Side-chain changes in a minibinder against the copper chaperone PCu(A)C

The target was the copper chaperone PCu(A)C from Pseudoalteromonas.

Target sequence: MYKRIMSALWMLLAVQSQAAEEALTIDSVVPSHMELAFPNDAKVYPDSSDFTVLNTVLMSNDSGERFATVTLKNQSSGRRTLTQKHLLALTANGQRIMPMELSEHFNGGETLSLTLSFGESKFPLLQVYTRN

Starting binder: QNPFPFFSAEQREYVINILARYFTRAKLTKEEIEEYLKELKENGWSPEQMALAEEAAKRVIEARQ

The predicted pose of the binder on its target:
């Protein structure tokens, strides 16, 4: 009896360990129209763009790496390229950080969902945003 | 008069819940939570922002009892 339980637990741990390298746990879904007014004394802003964030799911793994799956729309009729400079995340200590380097092409009016990496952080993410 | 620019009730609860989940998942001790709060204050969190973090800490510590 205990050997079967230990074997099942070990297989569950092995599967979880293998999945944990890629597995993301949802920390939060950012409510629609959420606007957090943290001080911005350093005046850190995303580059202006035609991208609008429609939805954000904040995630992390067991290593404390922070991610966000962000649904973005290119509001323009022309092709646009999204880069890390167009995005910022607000961390729980009030810092503003860019995602790791990215380049994603959007056709005019296109909506895409992307998983962005922000690296390891002691502080969870609160919000991801663009600037128009 | 200025209810924003800081936080609505929904925004307060959102921040409190994210911090509380973080304290729980990271298994921070009471002392580690207090050190985290001190770091937020040193990083320039306002009294209103600190009240959110303190509420998150209170909820986590009380849930452990």
């Amino acid at each position: 009896m205990y050997k079967r339980i230990m074997s099942a637990l070990w297989m569950l741990l092995a599967v979880q360990s293998q999945a944990a390298e890629e597995a993301l746990t949802i920390d939060s879904v950012v409510p629609s129209h959420m606007e957090l007014a943290f001080p911005n004394d350093a005046k850190v802003y995303p580059d202006s763009s035609d991208f609008t964030v429609l939805n954000t799911v904040l995630m992390s793994n067991d290593s404390g790496e922070r991610f966000a799956t962000v649904t973005l729309k290119n509001q323009s009729s022309g092709r646009r390229t999204l880069t890390q400079k167009h995005l910022l995340a607000l961390t729980a200590n009030g810092q503003r950080i860019m995602p790791m380097e990215l380049s994603e092409h959007f056709n005019g009016g296109e909506t895409l969902s992307l998983t962005l990496s922000f690296g390891e952080s002691k502080f969870p993410l609160l919000q991801v945003y663009t600037r128009n | 008069q200025n209810p924003f620019p800081f936080f609505s009730a929904e925004q307060r609860e959102y921040v409190i819940n994210i911090l509380a989940r973080y304290f729980t998942r990271a298994k921070l001790t009471k002392e580690e939570i207090e050190e985290y709060l001190k770091e937020l204050k040193e990083n320039g969190w306002s009294p209103e922002q600190m009240a959110l973090a303190e509420e998150a800490a209170k909820r986590v510590i009380e849930a452990r009892q």

All structures and binding effects here were computed predictions, not measurements.

The first variant changed the binder's phenylalanine 6 to asparagine and phenylalanine 7 to leucine. Its predicted binding was about equal to that of the parent sequence, meaning the best design so far, which stayed in place. Neither could be placed reliably on the target.

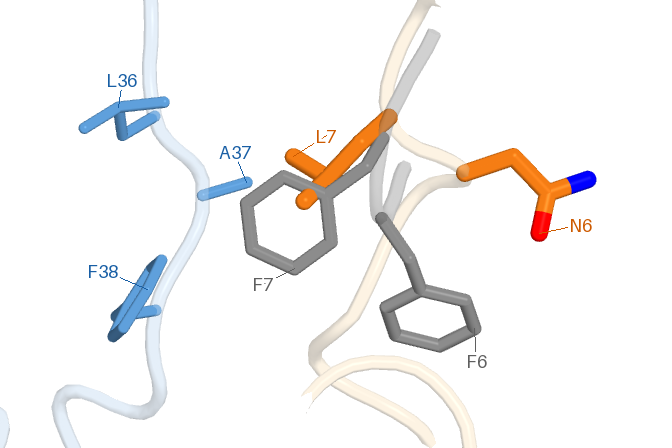
Phenylalanine 6 to asparagine and phenylalanine 7 to leucine near target Leu36, Ala37 and Phe38, with old side chains gray, new ones orange and target residues blue. Here and below, any dashes link polar atoms that lie close in one sampled model; only those that persist from model to model count as bonds in the text.

Changing asparagine 2 to glutamate and tyrosine 14 to phenylalanine basically left predicted binding where it was. The binding mode remained uncertain, and neither change was kept.

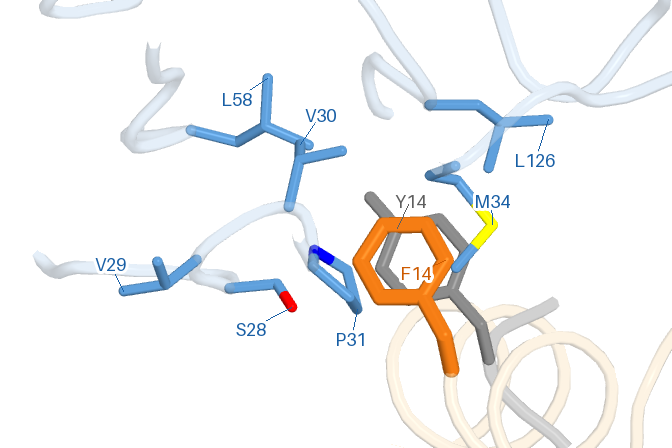
Tyrosine 14 to phenylalanine near target Val30, Pro31, Met34 and Leu126.

Versus the parent sequence, the variant with phenylalanine 6 to tryptophan and isoleucine 18 to phenylalanine was predicted to be the weaker binder and was dropped. Both changes added bulk, but there were no dependable contacts to explain the loss.

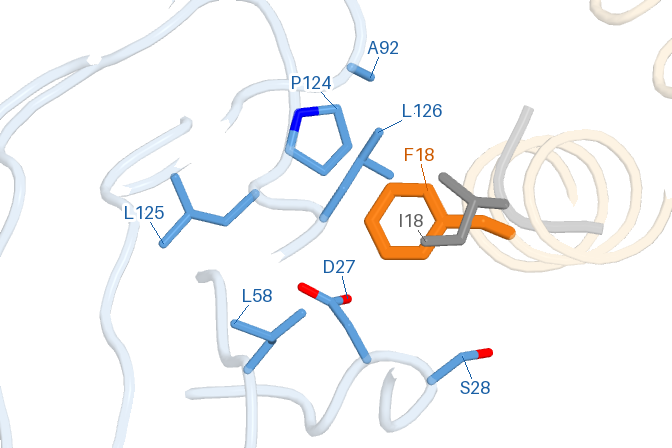
Isoleucine 18 to phenylalanine near target Ser28, Leu58 and Leu126.

What phenylalanine 7 to tryptophan and arginine 21 to tyrosine produced was essentially unaltered predicted binding. The binder still had no clear position, and the starting sequence stayed.

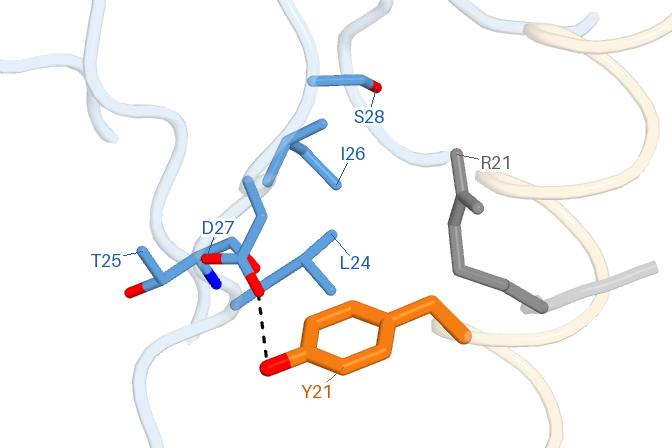
Arginine 21 to tyrosine near target Ile26, Asp27 and Ser28.

With serine 46 to threonine and glutamine 49 to tyrosine, modelled binding was judged better, and this became the parent sequence. A credible complex appeared, with Tyr49 in the binder's third helix lying against target Ala37 and Phe38 and hydrogen bonding to the Ala37 backbone. Thr46, in a loop, made no consistent contact, so the ring plausibly supplied the anchor, though it was not tested alone.

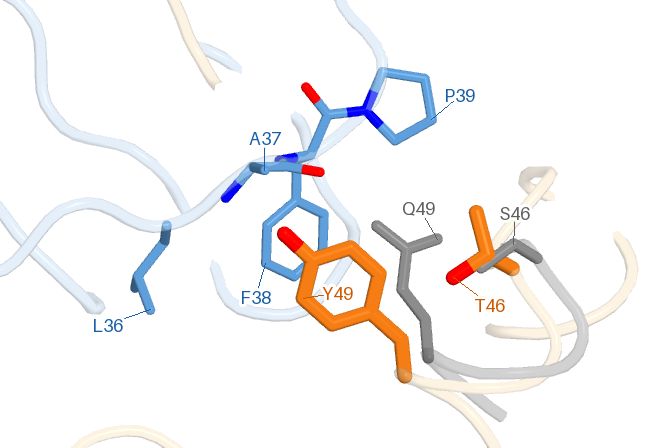
Glutamine 49 to tyrosine and serine 46 to threonine near target Ala37, Phe38 and Pro39.

Changing asparagine 2 to tyrosine and tyrosine 22 to methionine pushed predicted binding downward, and both were discarded. Binder Asn2 had no lasting contact, whereas Tyr22, in the first helix, had rested on target Pro124 and hydrogen bonded to the Lys122 backbone. Methionine lacks that hydroxyl, which may be why the placement became uncertain.

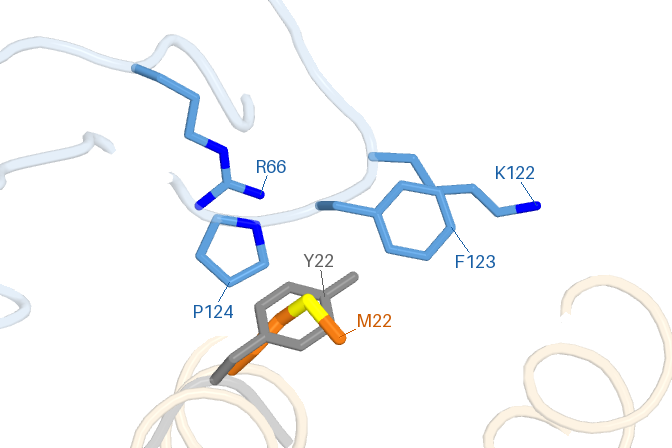
Tyrosine 22 to methionine near target Lys122, Phe123 and Pro124.

The variant with isoleucine 18 to glutamine and tyrosine 49 to glutamine was expected to bind more weakly than the parent sequence, which stayed. Binder Ile18 had covered target Ser28 and Leu126. Flexible amides there and at 49 probably gave up nonpolar packing at two sites, and no reliable complex remained.

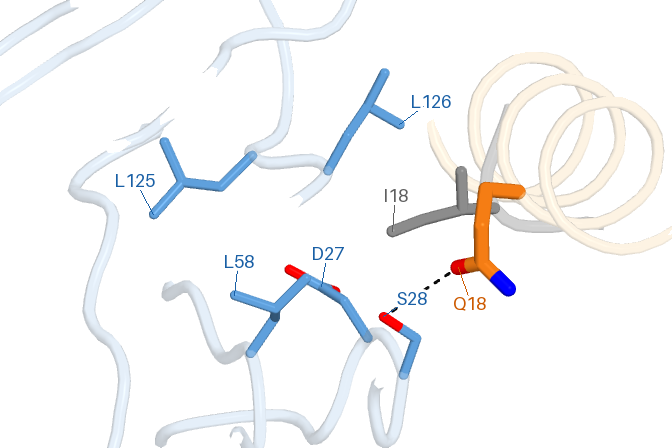
Isoleucine 18 to glutamine near target Ser28, Leu58 and Leu126.

Phenylalanine 6 to leucine with glutamine 11 to glutamate produced tighter predicted binding, and both were kept. In the binder's opening loop, Leu6 only grazed target Ala37, where phenylalanine had packed. Glu11 retained the contact with target Met34 and the hydrogen bond to the Glu35 backbone, and added Leu36. Farther away, binder Tyr49 moved its hydrogen bond to the backbone of target Ala92, and binder Trp45 gained one to that of Asn93, so the benefit may have been partly indirect.

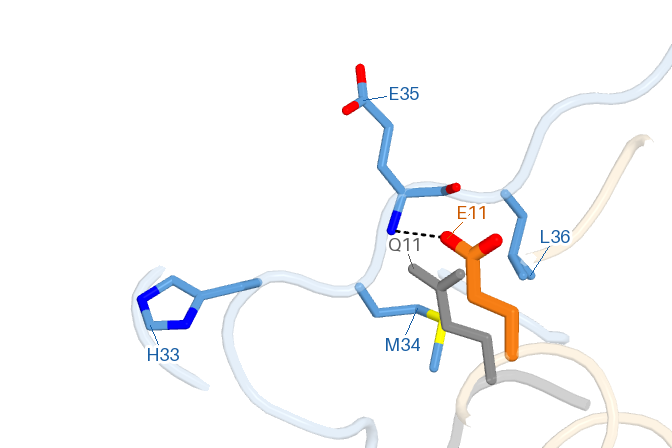
Glutamine 11 to glutamate near target Met34, Glu35 and Leu36.

With valine 15 to glutamine and tyrosine 49 to methionine, computed binding was judged far worse, and the pair was rejected. The binder lost its defined position. Its Val15 had only brushed target Leu36, but Tyr49 had packed against Phe38 and Ala92. Losing that ring and its hydrogen bond was a likely cost, as was putting an amide beside a leucine.

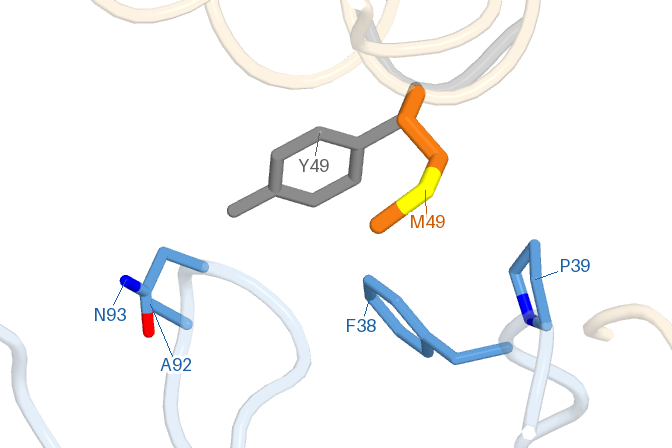
Tyrosine 49 to methionine, overlaid on the earlier pose, near target Phe38, Ala92 and Asn93.

Changing glutamate 11 to aspartate and tyrosine 14 to phenylalanine drove predicted binding sharply downward, so the parent sequence stayed. Binder Tyr14 had sat among target Ser28, Val30, Pro31 and Met34 while hydrogen bonding to the Leu126 backbone. Removing its hydroxyl and shortening residue 11 may have broken two backbone bonds, though the new complex was too uncertain to tell. Phenylalanine 14 had seemed harmless earlier, perhaps because there was no settled interface to lose.

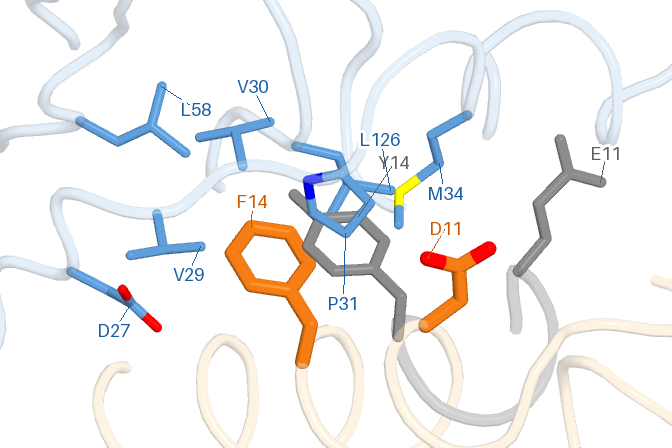
Tyrosine 14 to phenylalanine and glutamate 11 to aspartate near target Pro31, Met34 and Leu126.

Versus the parent sequence, arginine 25 to leucine with glutamate 39 to arginine gave a much weaker predicted binder, which was dropped. Binder Arg25 had formed a salt bridge with target Asp27, and Glu39, in the second helix, another with target Lys122. Removing one charge and reversing the other presumably spoiled both, and the placement became unreliable.

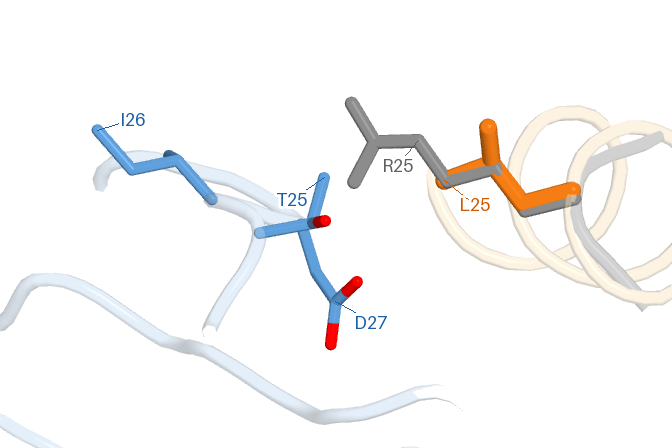
Arginine 25 to leucine, overlaid on the earlier pose, near target Thr25, Ile26 and Asp27.

What phenylalanine 7 to alanine and tyrosine 22 to serine produced was weaker modelled binding, and neither was kept. Binder Ala7 lost the ring's contacts with target Leu36 and Phe38, while Ser22 still touched target Pro124 but no longer bonded to Lys122. The binder shifted, suggesting that the short side chains could not hold it in place.

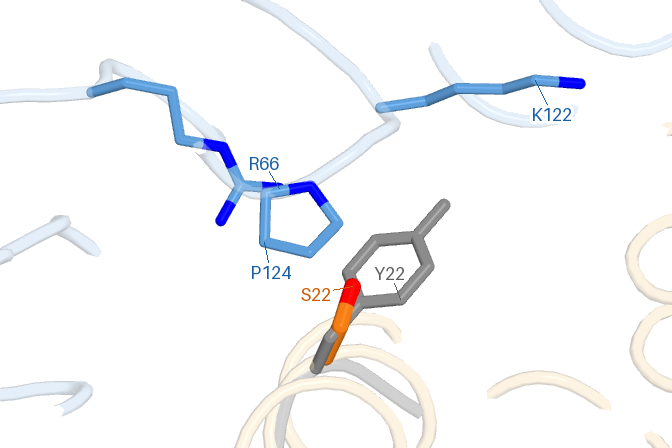
Tyrosine 22 to serine near target Arg66, Lys122 and Pro124, with the old binder overlaid on the new pose.

With phenylalanine 7 to tyrosine and tyrosine 36 to phenylalanine, predicted binding was judged better, and both carried forward. Binder Tyr7 stayed on target Leu36 and traded the Phe38 contact for a hydrogen bond to the Ala37 backbone, a plausible source of the gain. Binder Phe36 met target Phe123 as tyrosine had, so that hydroxyl looked dispensable.

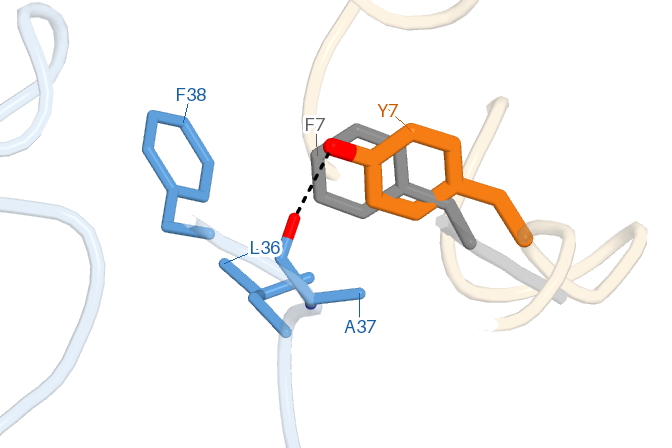
Phenylalanine 7 to tyrosine near target Leu36, Ala37 and Phe38.

Changing valine 15 to isoleucine and tryptophan 45 to valine pushed computed binding upward, giving a new parent sequence. Binder Ile15 kept the contact with target Leu36. In the loop, Val45 touched only target Pro39, whereas tryptophan had also reached Phe38, Asn93 and Gly94. These local contacts did not explain the improvement, although new ones from binder Glu10 to target His33 and Met34 may have helped.

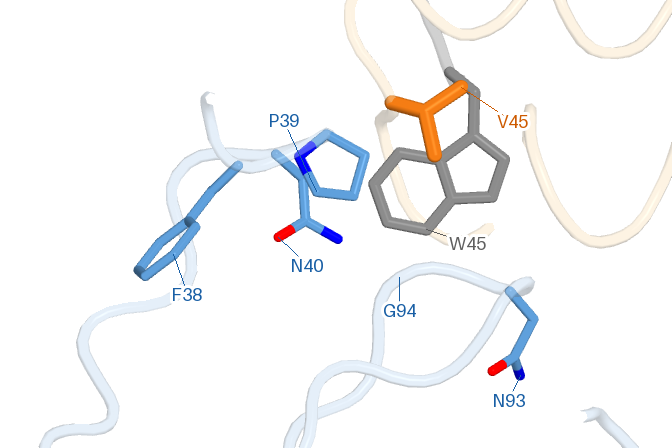
Tryptophan 45 to valine near target Phe38, Pro39 and Asn93.

The variant with tyrosine 14 to asparagine and glutamate 39 to tyrosine was expected to be by far the weaker binder and was discarded. Binder Asn14 bonded to the backbone of target Val29 but lost the ring's broad packing and its bond to Leu126. Binder Tyr39 leaned on target Asn93 without glutamate's hydrogen bond there or its Phe123 contact. The binder shifted, possibly for want of its aromatic anchor at 14.

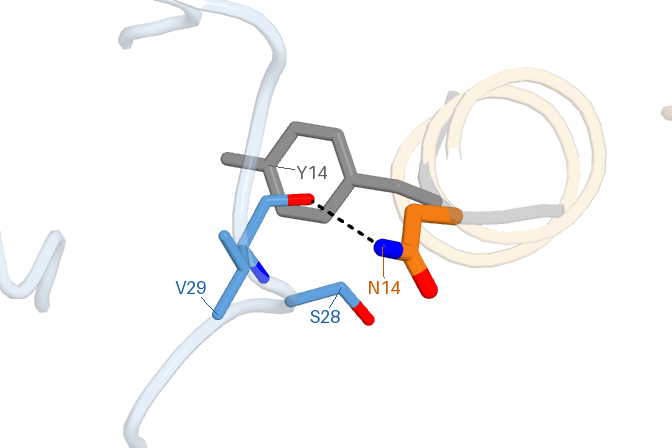
Tyrosine 14 to asparagine near target Ser28 and Val29, with the old binder overlaid on the new pose.

Tyrosine 22 to histidine with arginine 25 to lysine produced much tighter predicted binding, and both were kept. Binder His22 preserved the bond to the target Lys122 backbone and the Pro124 contact with a smaller ring. Lys25 kept the salt bridge to target Asp27 and swapped a bond to the Ile26 backbone for bonds to the backbone and side chain of target Thr25. Binder Glu39 also regained its salt bridge with Lys122. Similar chemistry in smaller groups may simply have fitted better.

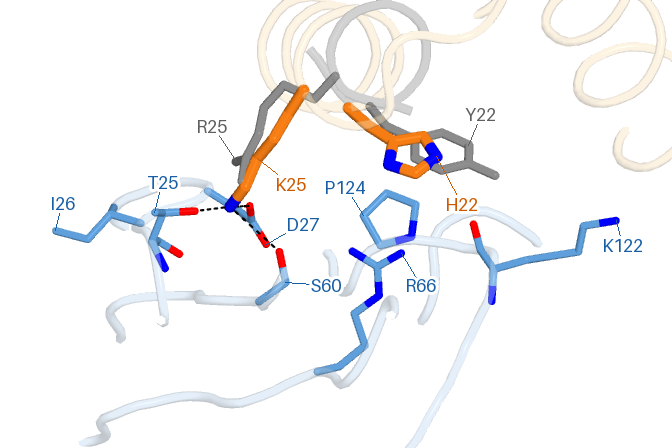
Arginine 25 to lysine and tyrosine 22 to histidine near target Thr25, Asp27, Lys122 and Pro124.

With glutamate 39 to aspartate and threonine 46 to methionine, modelled binding was judged worse, and the parent sequence stayed. Binder Met46 added a backbone-to-backbone hydrogen bond with target Pro39, but Asp39 lost hold of target Lys122 and Phe123. Aspartate apparently had the charge without the reach.

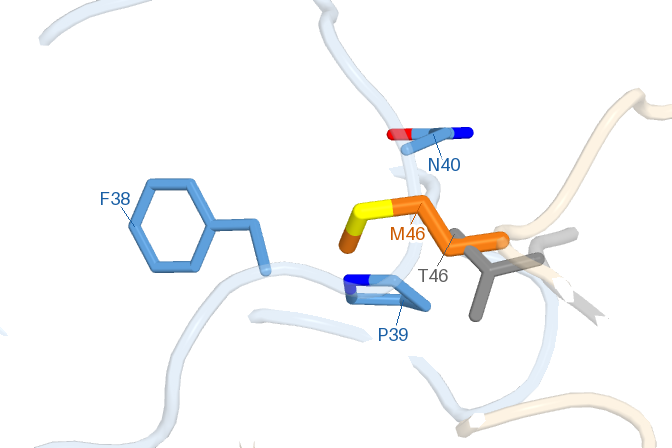
Threonine 46 to methionine near target Phe38, Pro39 and Asn40.

The best design overall was the variant that introduced His22 and Lys25, which also carried Leu6, Tyr7, Glu11, Ile15, Phe36, Val45, Thr46 and Tyr49. It was predicted to bind far better than the start, with a confidently modelled interface.

Final binder: QNPFPLYSAEEREYIINILARHFTKAKLTKEEIEEFLKELKENGVTPEYMALAEEAAKRVIEARQ

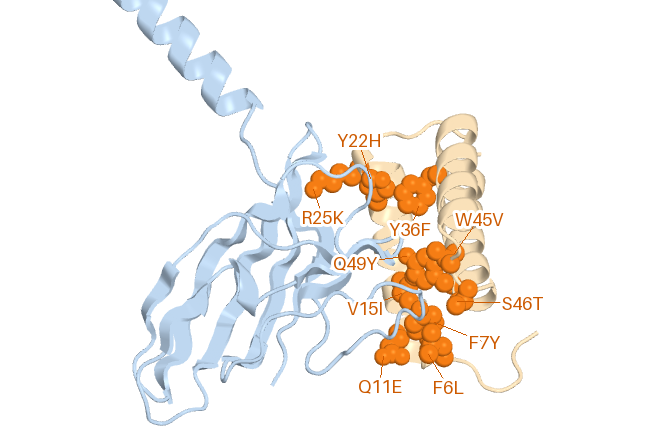
The whole final complex, with the target pale blue, the binder pale orange and side chains that differ from the start as orange spheres.

The predictions favored binder rings that also hydrogen bond to the target's backbone: Tyr7 to Ala37, Tyr14 to Leu126, His22 to Lys122 and Tyr49 to Ala92. Around these they favored nonpolar packing, with binder Ile15 on target Leu36, Ile18 on Leu126 and Phe36 on Phe123, while leucine and valine sufficed at loop positions 6 and 45. Long charged side chains completed the interface, with binder Lys25 paired to target Asp27, Glu39 paired to Lys122, and Glu11 lying along Met34 and Leu36.

Because changes came in pairs, these individual preferences remain inferences. On that basis, the things to avoid were stripping the ring or hydrogen-bonding group from binder positions 7, 14, 22 and 49, putting polar side chains at 15 and 18, shortening the glutamates at 11 and 39, and removing or reversing the charges at 25 and 39.